# A nanobody against antibiotic biosynthesis monooxygenase

The starting design was a nanobody that lay across helices and a neighboring strand of its target, an antibiotic biosynthesis monooxygenase from Pseudomonadota. All structures and binding outcomes described here were computed, and none was measured in an experiment.

Target sequence: MTHLIAIAATARAKANRSEELGAAFMALVAPSRAEPGSIVYELHRSTQDADLWMVYEVWASQEAFDAHLATAHLQAFLGRAPELVEGDIDIQPFVPLTRAP

Starting nanobody: QVQLVESGGGLVQAGGSLRLSCAASGRTRSRKIVGWFRQAPGKEREIVGAILTVSTKAYYADSVRGRVTISRDYAQNTVYLQMNSLKPEDTAVYYCAAGRSLILPKALDPEDMDYWGQGTQVTVSS

This is the structural model for those sequences.
Amino acid sequence: MTHLIAIAATARAKANRSEELGAAFMALVAPSRAEPGSIVYELHRSTQDADLWMVYEVWASQEAFDAHLATAHLQAFLGRAPELVEGDIDIQPFVPLTRAP
Amino acid sequence: QVQLVESGGGLVQAGGSLRLSCAASGRTRSRKIVGWFRQAPGKEREIVGAILTVSTKAYYADSVRGRVTISRDYAQNTVYLQMNSLKPEDTAVYYCAAGRSLILPKALDPEDMDYWGQGTQVTVSS
């Protein structure tokens, strides 16, 4: 049985790099939404901490999310991340319990 | 901190099978990628296979592709390496390793890994 996969991806910008990190995240949105199996791909900025960014994602299957991880647009972002992000990007997968397939 | 403990090594005849286990403890957020490496006597440590922890698709080195499978047991926080059709050239110490960065598994070097187990010996006799 194929299950939807939800992802909460969170990153904190390095000092004085928050706008640049936000722009790098924004550049991912349209290409990611165009991928097969992308259902939700939404960028968020914390209201409590201007350096904290989050992408909420829903993918039609694990296979769709695996393919997303291998895309050129995501890999290019990950190549830039060490200069923009403090520490590591946090990625937590979830099974949506209330979203219909 | 992450601790990794391998088990399941041993002596096996050519054509046989072994399943190695890697039990992990410590922070799961510190393990974005988990991989198996091996080192034969007189050779450099080389990748066998790896998987991003948020993925179900594993990468395998060409020398073992088709003969090994990486799988996971989330409840036991354990990663397995199933090895089939073993050959004498598979003789090596096998290491479990984990990294904190999101790196595509096919691009991994040993230097990209942040945590290592102590290794388990696999010996394949002809």

Residues are numbered sequentially along each chain, not by an antibody scheme. In the binder's CDR2 loop, V54 rested against the target's F65, I91 and P93 and hydrogen-bonded through its backbone to Q62, while S55 and T56 bonded to the target's D66. From CDR3, L102 met the target's L78 and I91, and L104 met its Q75. In CDR1, R29 formed a salt bridge with the target's D90.

## CDR2 and its neighboring loops

In trial 1, the predicted effect of L52Y and P105L on binding was favorable. L52 in CDR2 had only grazed the target's L69, whereas the larger tyrosine ring lay against it, and binder K32 gained contact with target I91. Position 105 in CDR3 made no lasting contact before or after, so the tyrosine seemed the likelier cause, though it was not tested alone. Both mutations were carried forward.

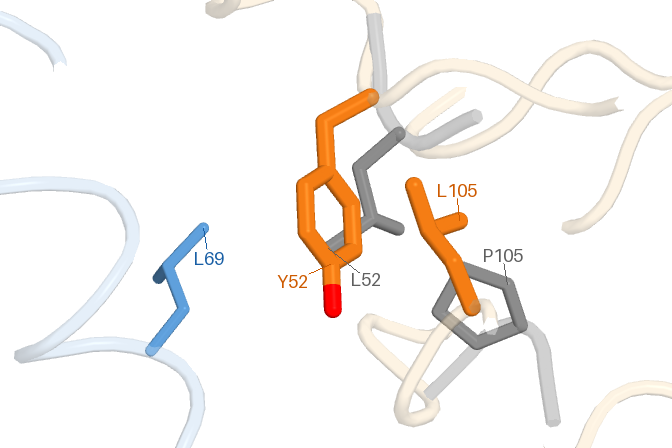
L52Y and P105L with target L69, showing old side chains in gray, new ones in orange and target residues in blue. In every panel, a dashed line is a polar contact in that particular model; the description keeps to bonds found in a majority of the models.

Trial 2 examined K57V and A58P in CDR2, and the prediction was essentially unchanged binding. Position 57 exchanged a salt bridge to target E63 for packing against D66, while position 58 made no stable contact. The pose shifted, and binder K32 replaced R29 as the partner of target D90, so gains and losses may have balanced. Neither mutation was kept.

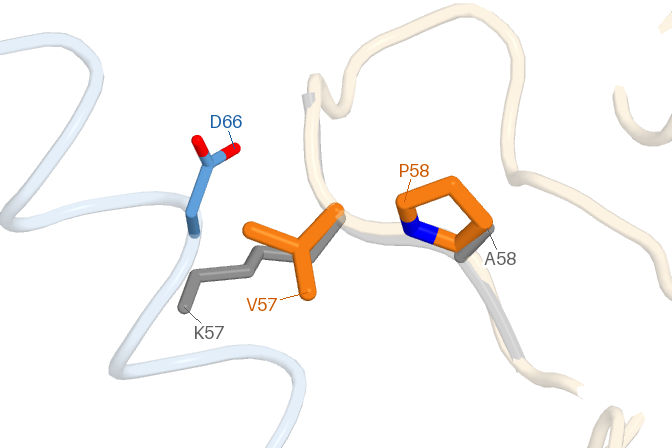
K57V and A58P near target D66, with the old binder laid onto the new pose.

With I33T, V54I and L104R in place in trial 3, predicted binding was stronger than for the running best. V54 had been touching target F65 and P93; isoleucine, one carbon larger, also reached L69 and I91, plausibly filling this hydrophobic patch better. Position 104 moved from target A70 and Q75 to G79, and position 33 in CDR1 stayed out of contact. As the pose shifted, binder Y52 gained a hydrogen bond to target Q75, and binder R29 lost its salt bridge. All three mutations were retained, their separate contributions unresolved.

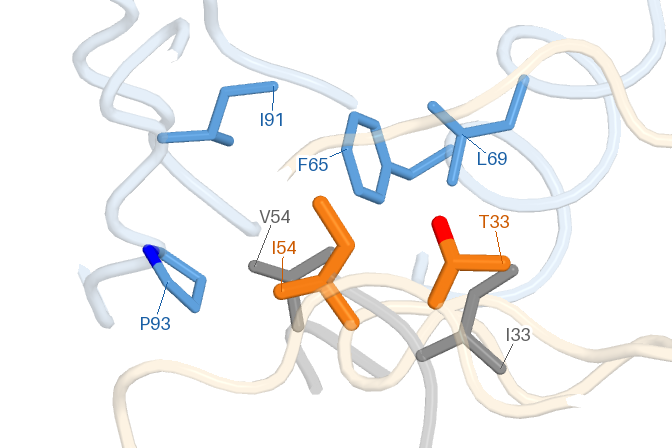
V54I and I33T with target F65, L69, I91 and P93.

## CDR2 on the helical face

Trial 4 predicted that, were the binder to take on Y52A and S101A, a large loss of binding would result. Alanine could replace neither the tyrosine's contacts with target L69 and Q75 nor the hydrogen bond from S101 in CDR3 to target D88. No reliable pose emerged, and the running best stood.

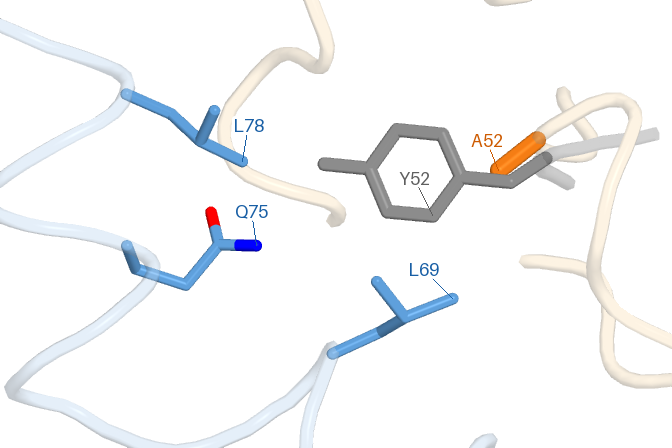
Y52A with target L69, Q75 and L78.

Trial 5 altered the binder by Y52S and R100K, and its predicted grip was greatly loosened. Serine kept a hydroxyl but lacked the ring that had met target L69. Lysine kept the charge, but not the shape, of the CDR3 arginine paired with target D88. The variant could not be placed with confidence and was dropped.

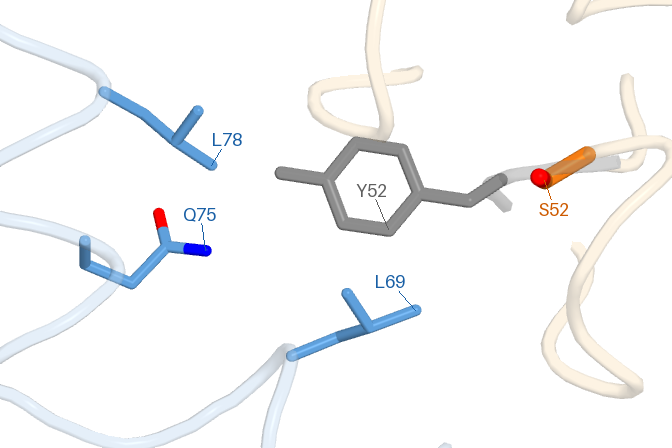
Y52S with target L69, Q75 and L78.

In trial 6, the computed effect of Y52K and I54V was severely detrimental. A flexible, charged chain replaced the ring beside target L69, and the side chain on the hydrophobic patch shrank. Poorer packing was a reasonable inference, although no dependable pose supported it. The pair was discarded.

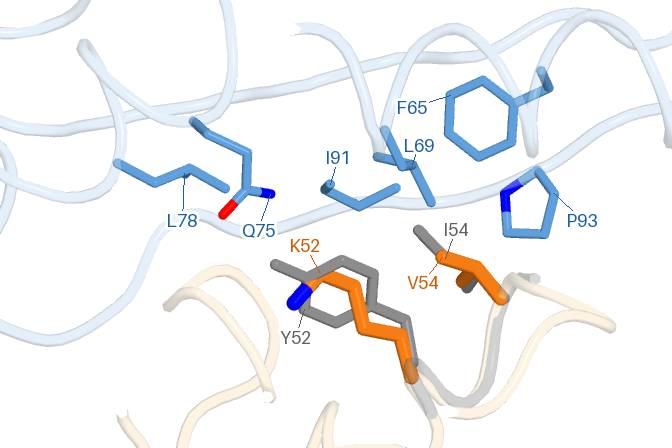
I54V and Y52K with target F65, L69, Q75, L78, I91 and P93.

Trial 7 examined S55A and K57Y, and the prediction was much weaker binding. Alanine gave up the serine's hydrogen bond to target D66, position 57 moved from that aspartate to target A70, and binder T56 lost its packing against target Q62. Removing a positive charge beside an acidic surface may have contributed. The running best was unchanged.

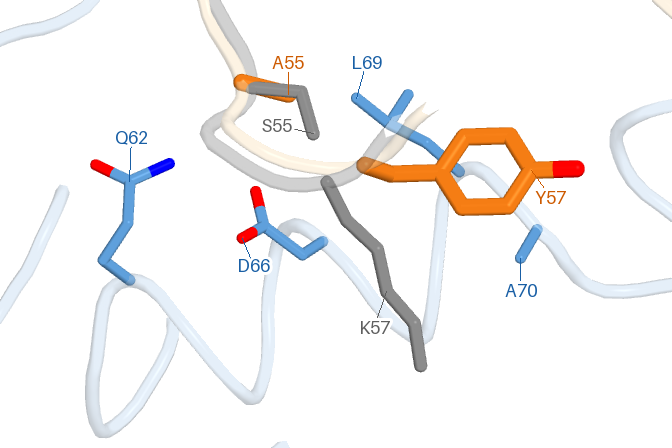
S55A and K57Y with target Q62, D66, L69 and A70.

## CDR3 between helix and loop

With R29S, K57T and R104G in place in trial 8, modelled binding was far weaker than for the running best. Position 29 had no persistent contact either way. T57 only brushed target D66, and G104 lost the arginine's packing on target G79. Lost reach or lost positive charge could have been responsible, and the mutations were set aside.

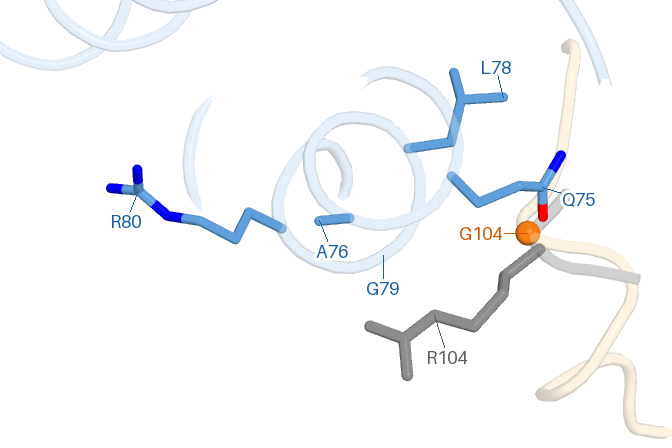
R104G with target Q75, A76, L78, G79 and R80.

Taking on R100K and R104H in trial 9 was predicted to cost the binder much of its binding. Histidine still lay against target G79 and added Q75, but lysine failed to keep the salt bridge to target D88. This suggested that charge alone was no substitute for arginine's forked guanidinium group at position 100. Neither mutation was retained.

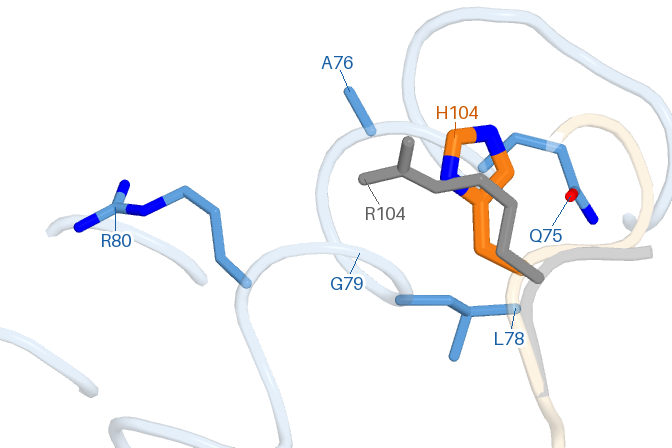
R104H with target Q75, A76, L78, G79 and R80.

Trial 10 introduced Y52R and R100I, which sharply loosened the predicted grip. R52 scarcely reached target Q75, and uncharged I100 could not pair with target D88. In a shifted pose, the backbone of binder L102 and I103 bonded to D88 instead, but L102 left target L78 and binder L105 lost its backbone bond to Q75. The new contacts apparently did not compensate, and the variant was dropped.

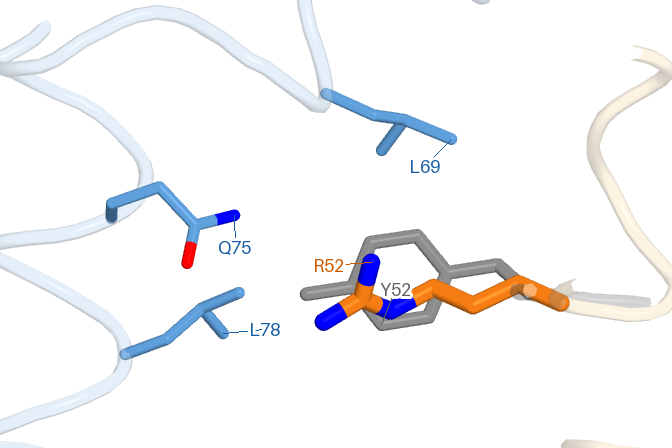
Y52R with target L69, Q75 and L78.

## The hydrophobic patch and its polar edge

In trial 11, the predicted effect of I54Y and T56H was strongly detrimental. I54 had fitted among target F65, L69, I91 and P93, while T56 had bonded to target D66 through both backbone and side chain. The bulkier rings may have crowded these sites, but the pose was too uncertain to tell. The running best stood.

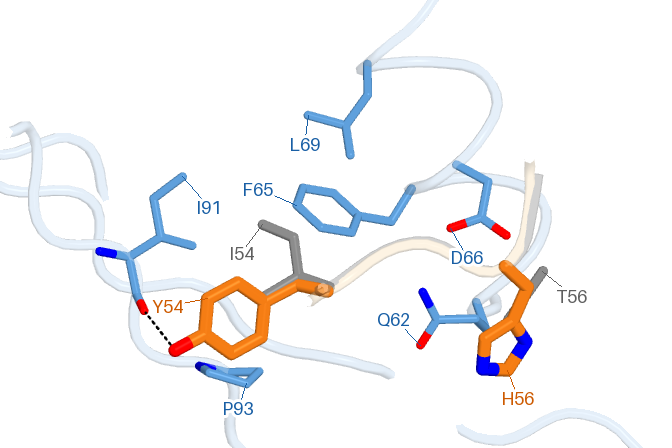
I54Y and T56H with target Q62, F65, D66, L69, I91 and P93.

Trial 12 examined Y52F and I54R, and the prediction was greatly reduced binding. Phenylalanine lacked the hydroxyl that had bonded to target Q75, and arginine brought a charge, probably costly to bury, to the hydrophobic patch. No trustworthy pose was found, and neither mutation was kept.

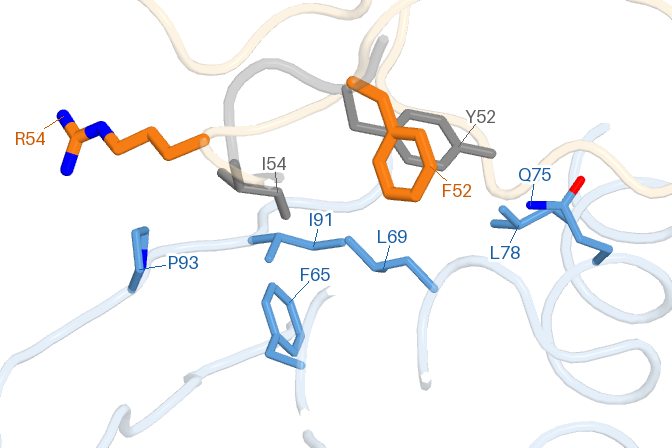
I54R and Y52F laid onto the earlier design's pose, with target F65, L69, Q75, L78, I91 and P93.

With Y52F and I54V in place in trial 13, expected binding was far weaker than for the running best. Only a hydroxyl and a methyl group were removed, yet the pose became uncertain. The bond to target Q75 and the fuller packing may have mattered jointly here, although earlier designs had docked without either. This pair was also discarded.

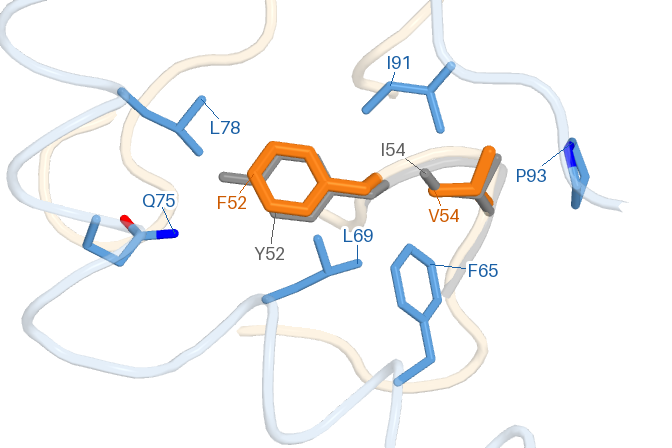
I54V and Y52F with target F65, L69, Q75, L78, I91 and P93.

Trial 14 predicted that adopting T56I and L102T would bring a large loss of binding. The first removed a hydroxyl facing target D66, and the second put a small polar residue where leucine had covered target L78 and I91. Either mismatch could have explained the result, and no reliable pose distinguished them. Both were left behind.

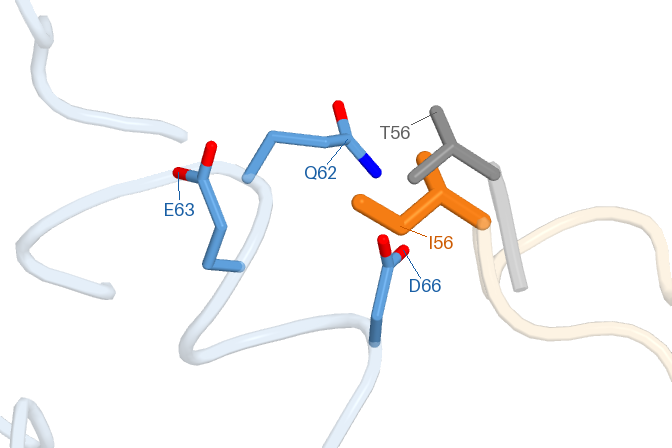
T56I laid onto the earlier design's pose, with target Q62, E63 and D66.

Trial 15 altered the binder by T56Y and R104N, loosening its predicted grip. Y56 preserved the packing on target Q62 and the backbone bond to D66, but lost the side-chain bond. N104 stayed against target G79 and added a hydrogen bond to the backbone of Q75, which apparently did not make up the difference. The running best remained.

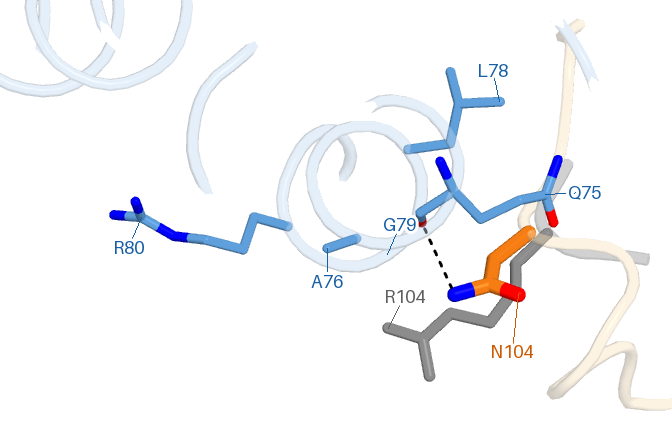
R104N with target Q75, A76, L78, G79 and R80.

## Binder position 55 beside target D66

In trial 16, the computed effect of S55A and G99A was favorable. A55 lost the hydrogen bond to target D66 and only skimmed Q62, D66 and L69, while position 99 in CDR3 made no lasting contact before or after. The contacts did not explain the gain, though replacing glycine might have stiffened the loop. Both mutations were carried forward, and K57Y became the likelier source of the loss in trial 7.

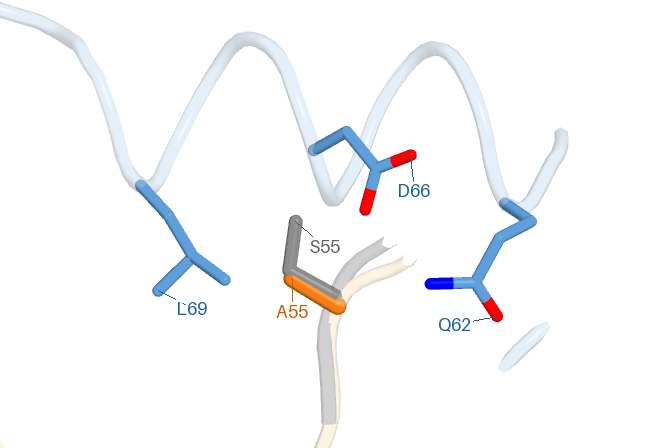
S55A with target Q62, D66 and L69.

Trial 17 examined A55S and I103L, and the prediction was reduced binding. Serine restored the bond to target D66, and position 103 in CDR3 still only grazed target L78. Binder R104 exchanged its packing on L78 for a bond to the backbone of Q75. The added hydrogen bonds brought no net benefit, and neither mutation was kept.

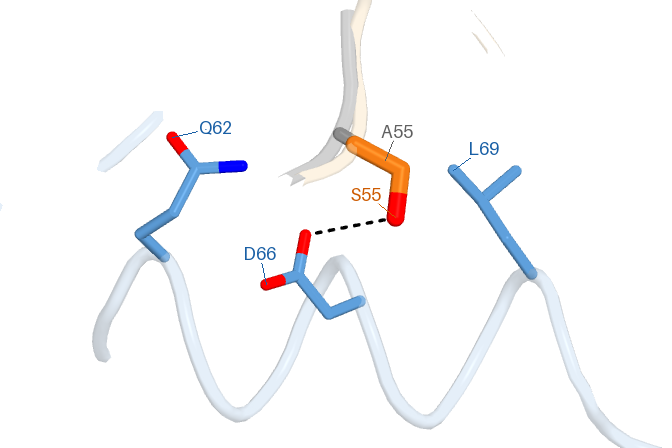
A55S with target Q62, D66 and L69.

With K32Q and A55S in place in trial 18, predicted binding was weaker than for the running best, which was retained. Position 32 in CDR1 stayed in marginal contact near target I91, and serine again bonded to target D66. Alanine thus seemed preferable in this background, perhaps because the bond did not repay stripping water from the hydroxyl, although position 55 was never changed alone.

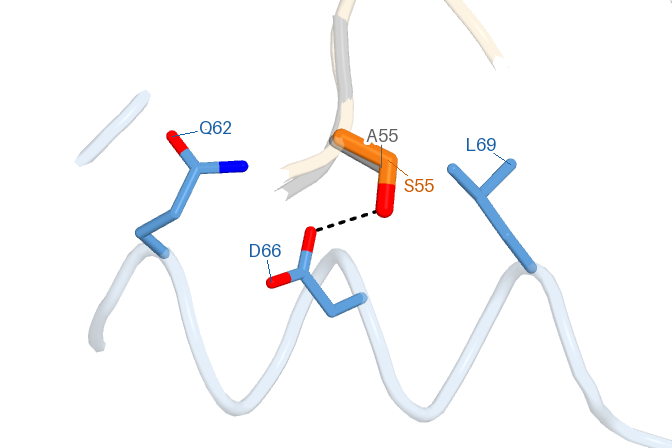
A55S beside target Q62, D66 and L69.

## The interface as a whole

The best design came from trial 16 and was predicted to bind far better than the start, with a confidently modelled interface. It carried I33T, L52Y, V54I, S55A, G99A, L104R and P105L.

Final sequence: QVQLVESGGGLVQAGGSLRLSCAASGRTRSRKTVGWFRQAPGKEREIVGAIYTIATKAYYADSVRGRVTISRDYAQNTVYLQMNSLKPEDTAVYYCAAARSLIRLKALDPEDMDYWGQGTQVTVSS

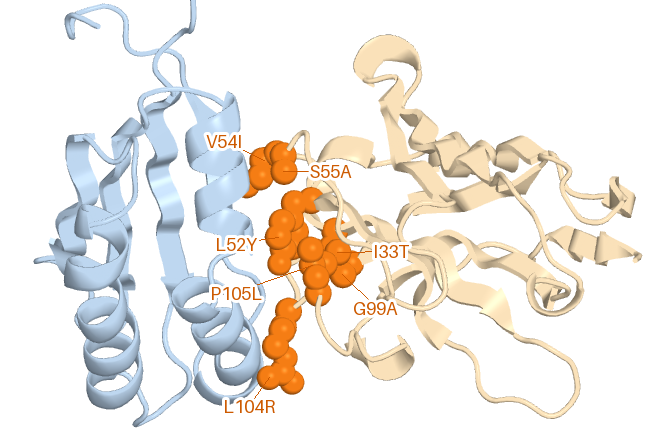
The final complex, with the target in pale blue, the binder in pale orange and side chains that differ from the start as orange spheres.

Although mutations always came in groups, the predictions favored a fitted hydrophobic center with polar contacts around it. In CDR2, this meant tyrosine at 52 against target L69 and Q75, isoleucine at 54 on target F65, L69, I91 and P93, and threonine at 56 and lysine at 57 beside target D66. In CDR3, it meant arginine at 100 and serine at 101 bonded to target D88, leucine at 102 on target L78 and I91, and a long arginine at 104 along target Q75, L78 and G79. Alanines at binder positions 55 and 99 were favored as a pair.

The predictions disfavored variants that replaced the binder's Y52 or R100, made position 54 smaller, aromatic or charged, removed the threonine at 56, or shortened 102 or 104. Even conservative substitutions fared poorly at the center, and an extra hydrogen bond at the edge did not ensure stronger predicted binding.